Mutating an antibody against an acidic patch on profilin

An acidic protein surface is well served by water, and a binder that covers its carboxylates has to make up for the hydration they lose. The target here, profilin from placental mammals, posed this problem at a site where glutamates and an aspartate lay among tyrosines and a lysine. Every structure and binding outcome described below came from computational prediction, and none was measured.

The target sequence: MSHLQTLLLDTLLGTKHVDSAALIKLQERSLCVASPGFNVMPSDVRTLVNGFAKNPLQTRREGLYFREKDYKCVRADDYSLYAKNENTGVVVVKTHLYLLVATYTEGMYPSVCVEATEKLGEYLRKKGS

The starting antibody Fv: VH: QVQLVQSGSELKKPGASVKVSCKASGYTPLRRAINWVRQAPGQGLEWMGWIKLKDGKPTYAQGFTGRFVFSLDTSVSTAYLQISSLKAEDTAVYYCARTRVPPPDDTSPDYRLDVWGQGTTVTVSS VL: DIQMTQSPSTLSASVGDRVTITCRASQSISSNLAWYQQKPGKAPKLLIYKASSLKSGVPSRFSGSGSGTEFTLTISSLQPDDFATYYCQQTKTLPLTFGQGTKLEIK

This is the structural model for those sequences.
Amino acid sequence: MSHLQTLLLDTLLGTKHVDSAALIKLQERSLCVASPGFNVMPSDVRTLVNGFAKNPLQTRREGLYFREKDYKCVRADDYSLYAKNENTGVVVVKTHLYLLVATYTEGMYPSVCVEATEKLGEYLRKKGS
Amino acid sequence: QVQLVQSGSELKKPGASVKVSCKASGYTPLRRAINWVRQAPGQGLEWMGWIKLKDGKPTYAQGFTGRFVFSLDTSVSTAYLQISSLKAEDTAVYYCARTRVPPPDDTSPDYRLDVWGQGTTVTVSS
Amino acid sequence: DIQMTQSPSTLSASVGDRVTITCRASQSISSNLAWYQQKPGKAPKLLIYKASSLKSGVPSRFSGSGSGTEFTLTISSLQPDDFATYYCQQTKTLPLTFGQGTKLEIK
Repeated sequence: MSHLQTLLLDTLLGTKHVDSAALIKLQERSLCVASPGFNVMPSDVRTLVNGFAKNPLQTRREGLYFREKDYKCVRADDYSLYAKNENTGVVVVKTHLYLLVATYTEGMYPSVCVEATEKLGEYLRKKGS
Repeated sequence: QVQLVQSGSELKKPGASVKVSCKASGYTPLRRAINWVRQAPGQGLEWMGWIKLKDGKPTYAQGFTGRFVFSLDTSVSTAYLQISSLKAEDTAVYYCARTRVPPPDDTSPDYRLDVWGQGTTVTVSS
Repeated sequence: DIQMTQSPSTLSASVGDRVTITCRASQSISSNLAWYQQKPGKAPKLLIYKASSLKSGVPSRFSGSGSGTEFTLTISSLQPDDFATYYCQQTKTLPLTFGQGTKLEIK
């Protein structure tokens, strides 16, 4: 298990309010690491990198199609995306090198998922990542 | 959950017009199209075309480019099928169904019909 | 236009049987094939998309396979609720086209 994967598990999944998490390399447009069982397809990576990261306003208007589901965009700006579908949701935070992706599902508090993801994103930005 | 609710059955005479509505409830992103599918009595399913929600631009299958008009009213989340100069052969159940229309740079779109209306029976008899 | 041909047109079977319905495309559609179930008086219901992906809520006795031009829908142990008409559809290009349907009847 890589050092980055351990970081995702401990800081995000360890809260009990993050179901899955991943890091996507912005420059390479590829998956870097993901929590076990989180199947992020190349098309999902393209959606986040070429859609959200390049045009957050369009993502705000059109919503997010991710892992075969439609999520209504609650927030999308240059640095973050919050999108939900009923009791599930996706939080994306942009750092210098990565898109940090976290999901939550039924029984999890979205606010805790958002806070943990934003904090890890801030940590990575401070490290030049 | 997304639902498509269609208007009720219609009994019409030849030469009349009919307008079938298809109202979407629940979240419907702009990158969708509402398809119209015809099923004549005892027959299979026939794709008539679709209308894209983002720009309201219809596409008609061959054979449906004349008397058939698709339209949208986005203020009430409703798609319409209008059939003019009705003929007996227009007797059918008409379904609306939703598909995803991905961005142009998607190299592998999949136009499956994931949500269906309950159908509207149009009967044309003299 | 891509033509879709189903076989058989009618299939008689008993509860508990394993049944297979085939669908052939006139040209390659990769894995862009959907299967629908339609009961009398009801709208079609999506069962399988991309040839083998099971729609959420569809019983696991349903499965799909194939790619290119040849595809199958299999019901591993037929239940009373499964007697219906089944349609395949290519989902790759416009115009969207359906197979003519397979009516699955109780023997």

Residues are numbered sequentially along each chain, without an antibody numbering scheme. Antibody residues are marked heavy or light.

In the starting model, heavy Arg31 and Lys54 formed salt bridges with Glu62, on a helix of profilin. Heavy Arg32 and Arg98 paired with the target's Asp70, on a strand, while heavy Arg112 and light Lys50 paired with its Glu68, in a loop. Each step was made from the current lead, the best design up to that point, and compared with it.

1. The mutation p.Arg112Pro, in heavy CDR-H3, replaced an arginine that hydrogen-bonded to profilin's Tyr65 and formed a salt bridge with its Glu68. Predicted affinity decreased, and the starting design remained the current lead. The variant could not be placed reliably on the target, so its contacts were unknown. Proline removes the charge and restricts the backbone, and either effect may have mattered.

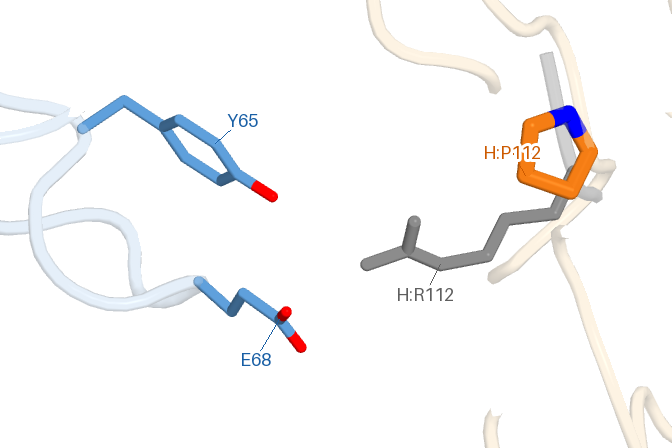
Heavy p.Arg112Pro beside profilin's Tyr65 and Glu68, with the old side chain in gray, the new one in orange and target residues in blue. In every panel, a dashed line is a polar contact in that particular model; the text follows the consensus of the predictions, so the two can differ.

2. The same heavy arginine, partner to the target's Tyr65 and Glu68, was exchanged in p.Arg112Lys. Predicted affinity increased, making this design the current lead. Lysine kept the salt bridge to Glu68 and gave up the hydrogen bond to Tyr65. Together with the proline result, this suggested that a positive charge near Glu68 was useful and the hydrogen bond dispensable, although the contacts did not explain why lysine surpassed arginine.

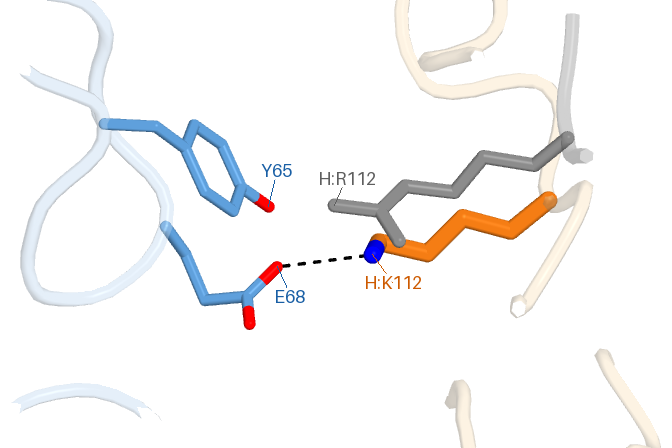
Heavy p.Arg112Lys with the target's Tyr65 and Glu68.

3. In heavy CDR-H1, p.Arg31Lys made the same exchange at an arginine that paired with profilin's Glu62. The result was a decrease in predicted affinity, and the mutation was dropped. Lysine still formed the salt bridge and also rested against Glu62, so the contacts offered no clear cause. Preserving charge was evidently not enough at this position.

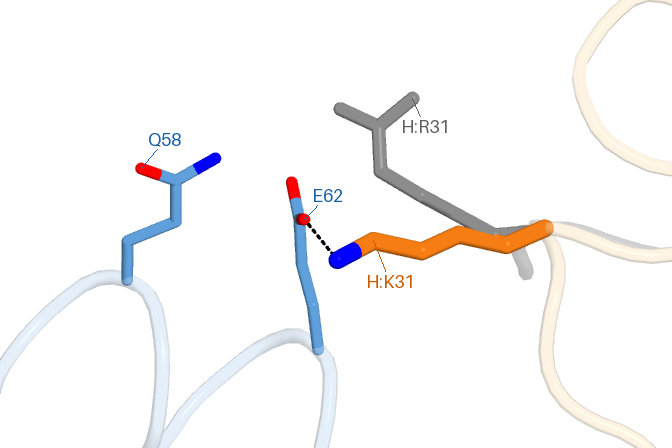
Heavy p.Arg31Lys near profilin's Gln58 and Glu62.

4. Next door in the heavy chain, p.Arg32Gln put a neutral amide in place of the arginine that formed a salt bridge with the target's Asp70. Predicted affinity decreased sharply, leaving the current lead in place. No dependable model of the complex emerged. Glutamine can donate hydrogen bonds, but it is shorter than arginine and cannot offset a carboxylate's charge, which probably accounted for the loss.

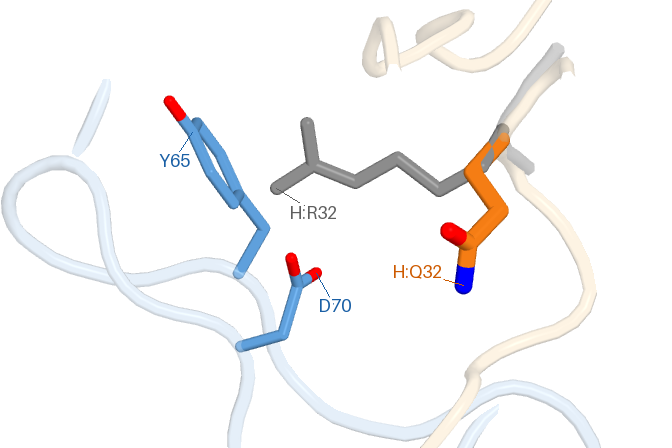
Heavy p.Arg32Gln with profilin's Tyr65 and Asp70.

5. The mutation p.Tyr27Trp enlarged an aromatic residue in heavy CDR-H1. In the current lead, this tyrosine lay against profilin's Asp70, Tyr71 and Lys72 and hydrogen-bonded to the backbone of its Glu62. With tryptophan, predicted affinity decreased, so tyrosine stayed. The variant's placement was too uncertain to read, but an indole is bulkier and lacks the phenolic hydroxyl, and it may have fitted this surface less well.

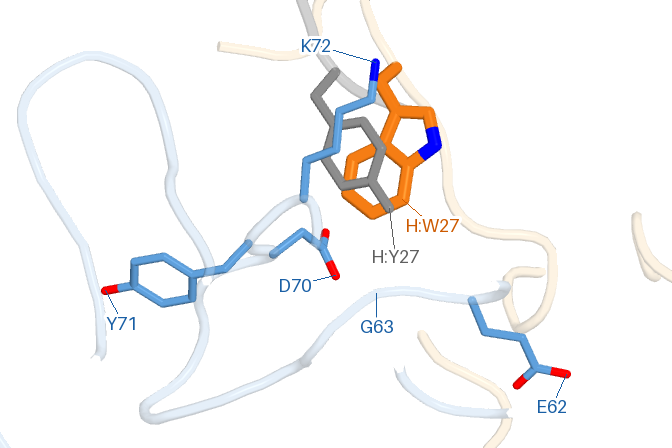
Heavy p.Tyr27Trp among the target's Glu62, Gly63, Asp70, Tyr71 and Lys72.

6. This step combined p.Tyr27His/p.Pro29Glu in heavy CDR-H1. The tyrosine had touched profilin's Glu62, Asp70, Tyr71 and Lys72, and the proline had leaned on Asp70. A large decrease in predicted affinity followed, and the pair was discarded. The prediction settled on no trustworthy binding arrangement. Histidine may have covered less surface, and glutamate may have been repelled by Asp70, but their effects could not be separated.

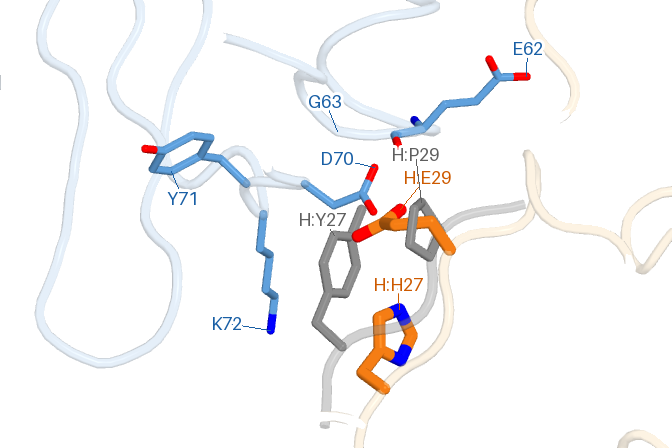
Heavy p.Tyr27His/p.Pro29Glu with profilin's Glu62, Gly63, Asp70, Tyr71 and Lys72.

7. The heavy proline that rested on the target's Asp70 was then changed alone, by p.Pro29Tyr. This increased predicted affinity, and the mutation joined heavy Lys112 in the current lead. Tyrosine maintained the contact with Asp70 and extended to profilin's Glu62 and Tyr65. Its broad, neutral ring probably covered more of the site without bringing negative charge to it, as glutamate would have done.

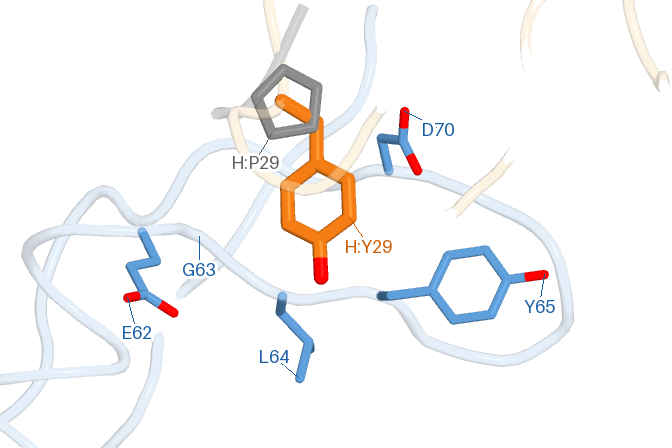
Heavy p.Pro29Tyr beside the target's Glu62, Gly63, Leu64, Tyr65 and Asp70.

8. In heavy CDR-H3, p.Thr99Ser removed a methyl group from a residue with no consistent contact with profilin. Predicted affinity was essentially unchanged, and threonine was retained. Serine did not engage the target either. Elsewhere, heavy Leu30 came to lie against profilin's Glu62, with no evident net benefit.

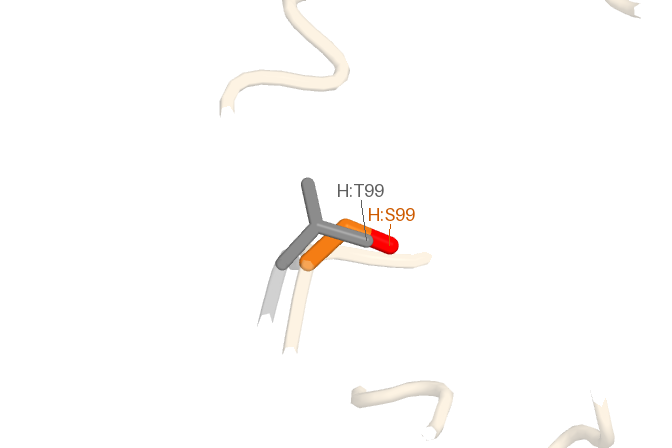
Heavy p.Thr99Ser, with no target residue close enough to be drawn.

9. With p.Arg32Trp, a large aromatic side chain replaced the heavy CDR-H1 arginine paired with profilin's Asp70. Predicted affinity decreased steeply, and the current lead stood. The complex could not be modelled with confidence. Since glutamine had fared similarly, the likeliest common cause was the loss of positive charge beside Asp70.

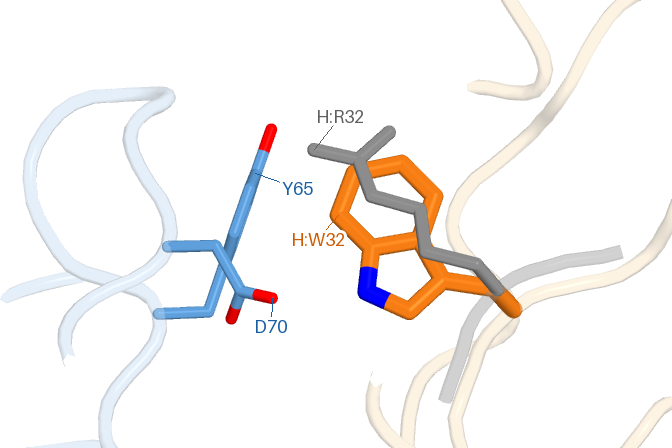
Heavy p.Arg32Trp near the target's Tyr65 and Asp70.

10. The mutation p.Arg100Leu removed the charge from a heavy CDR-H3 residue that lay against profilin's Tyr65. Predicted affinity held about level, so the mutation was not carried forward. Leucine also rested on Tyr65. Nearby, heavy Tyr29 gained a backbone hydrogen bond to the target's Asp70, and heavy Leu30 met its Glu62 through packing and a hydrogen bond between their backbones. Heavy position 100 seemed to contribute contact surface more than charge.

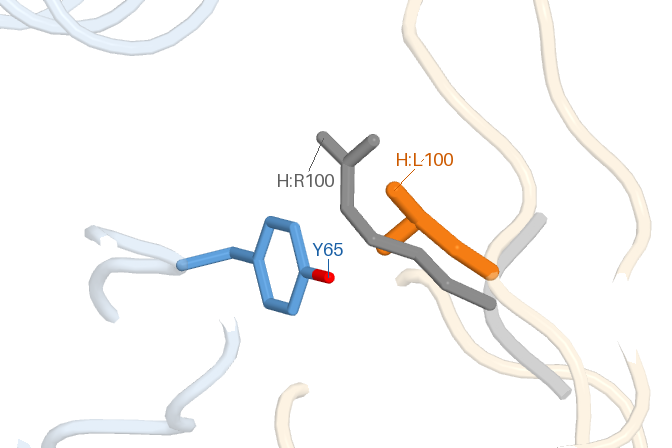
Heavy p.Arg100Leu with profilin's Tyr65.

11. In heavy CDR-H1, p.Arg31Tyr/p.Arg32Tyr replaced the arginines that formed salt bridges with the target's Glu62 and Asp70, respectively. The decrease in predicted affinity was large, and the pair was set aside. Each tyrosine hydrogen-bonded to its predecessor's partner and lay against it. Heavy Tyr27, however, lost its packing on profilin's Asp70 and Tyr71, and its hydrogen bond moved from the backbone of the target's Glu62 to that of Arg61. Earlier steps made the lost charge at heavy position 32 the main suspect, although neither tyrosine was tested alone.

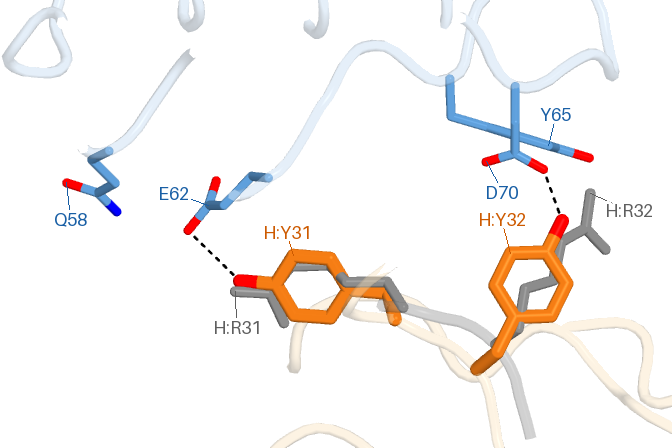
Heavy p.Arg31Tyr/p.Arg32Tyr with the target's Gln58, Glu62, Tyr65 and Asp70.

12. The heavy pair p.Arg31Tyr/p.Leu53Tyr changed the arginine bridged to profilin's Glu62 and a CDR-H2 leucine that had no lasting target contact. Predicted affinity increased, and both mutations entered the current lead. Heavy Tyr31 hydrogen-bonded to Glu62 and packed against it, while heavy Tyr53 found no regular partner on the target. Glu62 lost its salt bridge with heavy Lys54, its packing with heavy Tyr29 and its backbone hydrogen bond with heavy Tyr27. Tyrosine may have suited Glu62 well enough to compensate, or heavy Tyr53 may have acted indirectly, so neither could take sole credit. The result did strengthen the suspicion that losing heavy Arg32 had harmed the previous variant.

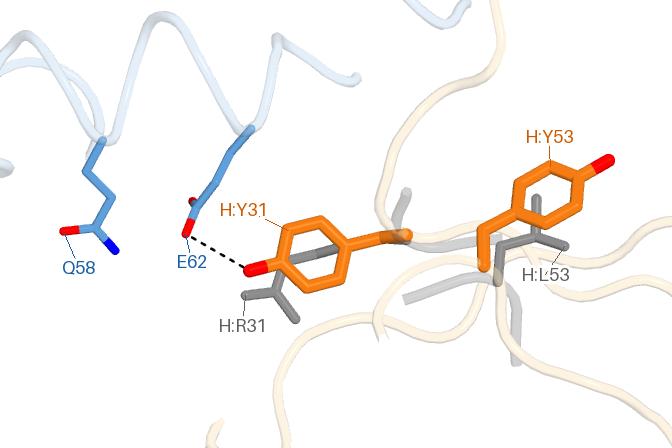
Heavy p.Arg31Tyr/p.Leu53Tyr with profilin's Gln58 and Glu62.

13. Heavy p.Thr99Ser was tried again in this new background, where the threonine still made no steady contact with profilin. This time predicted affinity decreased, and threonine was kept. Serine likewise had no persistent target contact, while heavy Tyr29 gained one with profilin's Leu64. These contacts did not explain the loss, but the comparison with step 8 suggested that a mutation's effect can depend on the surrounding sequence.

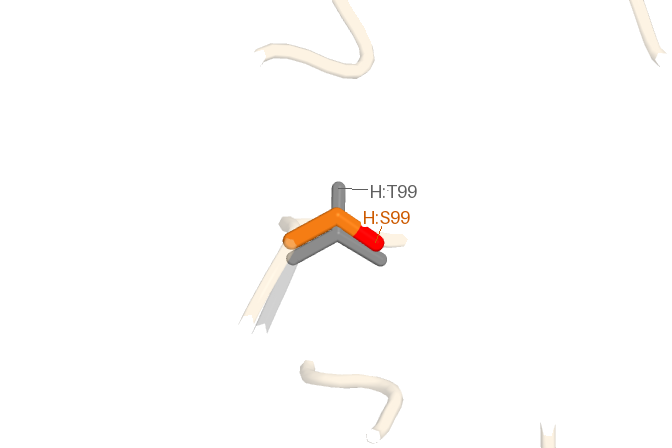
Heavy p.Thr99Ser, with no profilin residue near enough to appear.

14. The mutation p.Ser108Asp added a negative charge to heavy CDR-H3, at a serine that had no stable contact with the target. There was no appreciable change in predicted affinity, and the current lead was retained. Aspartate did not engage profilin either, which probably explained why it was tolerated despite the acidic site.

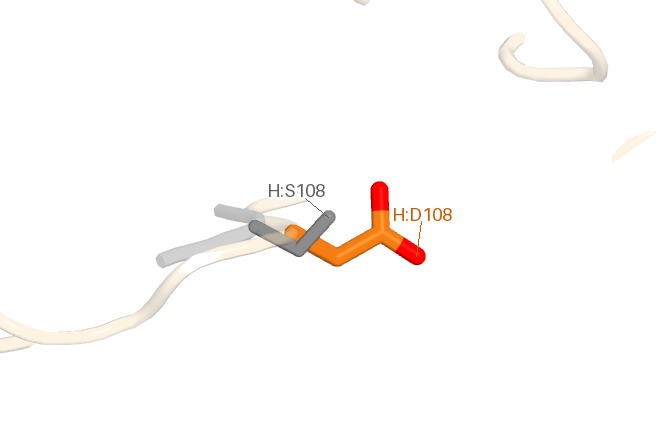
Heavy p.Ser108Asp, with no target residue close enough to be shown.

The best design overall came from step 12 and carried heavy p.Pro29Tyr/p.Arg31Tyr/p.Leu53Tyr/p.Arg112Lys. Its predicted affinity had increased greatly over that of the starting antibody, and its interface was modelled with confidence.

Its sequence: VH: QVQLVQSGSELKKPGASVKVSCKASGYTYLYRAINWVRQAPGQGLEWMGWIKYKDGKPTYAQGFTGRFVFSLDTSVSTAYLQISSLKAEDTAVYYCARTRVPPPDDTSPDYKLDVWGQGTTVTVSS VL: DIQMTQSPSTLSASVGDRVTITCRASQSISSNLAWYQQKPGKAPKLLIYKASSLKSGVPSRFSGSGSGTEFTLTISSLQPDDFATYYCQQTKTLPLTFGQGTKLEIK

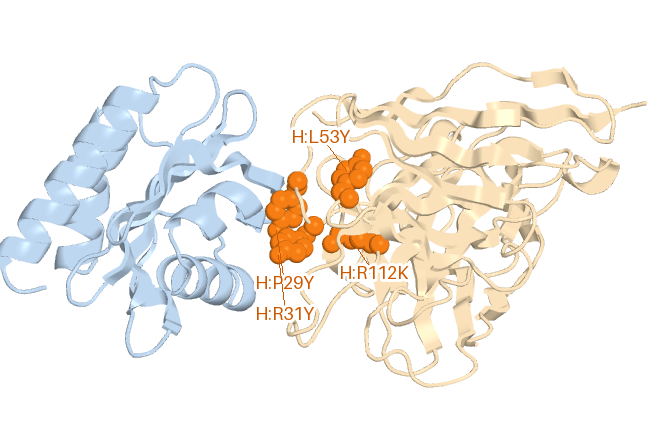
The whole final complex, with profilin in pale blue, the antibody in pale orange and the side chains that differ from the start as orange spheres.

The predictions favored a binder that met this site with precisely placed positive charges. Profilin's Asp70 was paired with heavy Arg32, which no variant replaced without a large predicted loss, and with heavy Arg98, which was never varied. Opposite the target's Glu68, lysine was preferred to arginine at heavy position 112. The frameworks added contacts that went untested, from light Tyr49 to the target's Glu68 and from heavy Gln1 to its Glu86.

Around these charges, the predictions favored tyrosines in CDR-H1. Heavy Tyr27 covered profilin's Asp70, Tyr71 and Lys72, and heavy Tyr29 covered its Gly63, Tyr65 and Asp70. Heavy Tyr31 joined heavy Leu30 against the target's Glu62, although its benefit was seen only together with heavy Tyr53. At heavy position 100, either arginine or leucine served against profilin's Tyr65. The heavy-chain changes to avoid, according to the predictions, were a neutral residue at 32, proline at 112, lysine at 31, tryptophan at 27, histidine at 27 combined with glutamate at 29, and serine at 99 in the final background.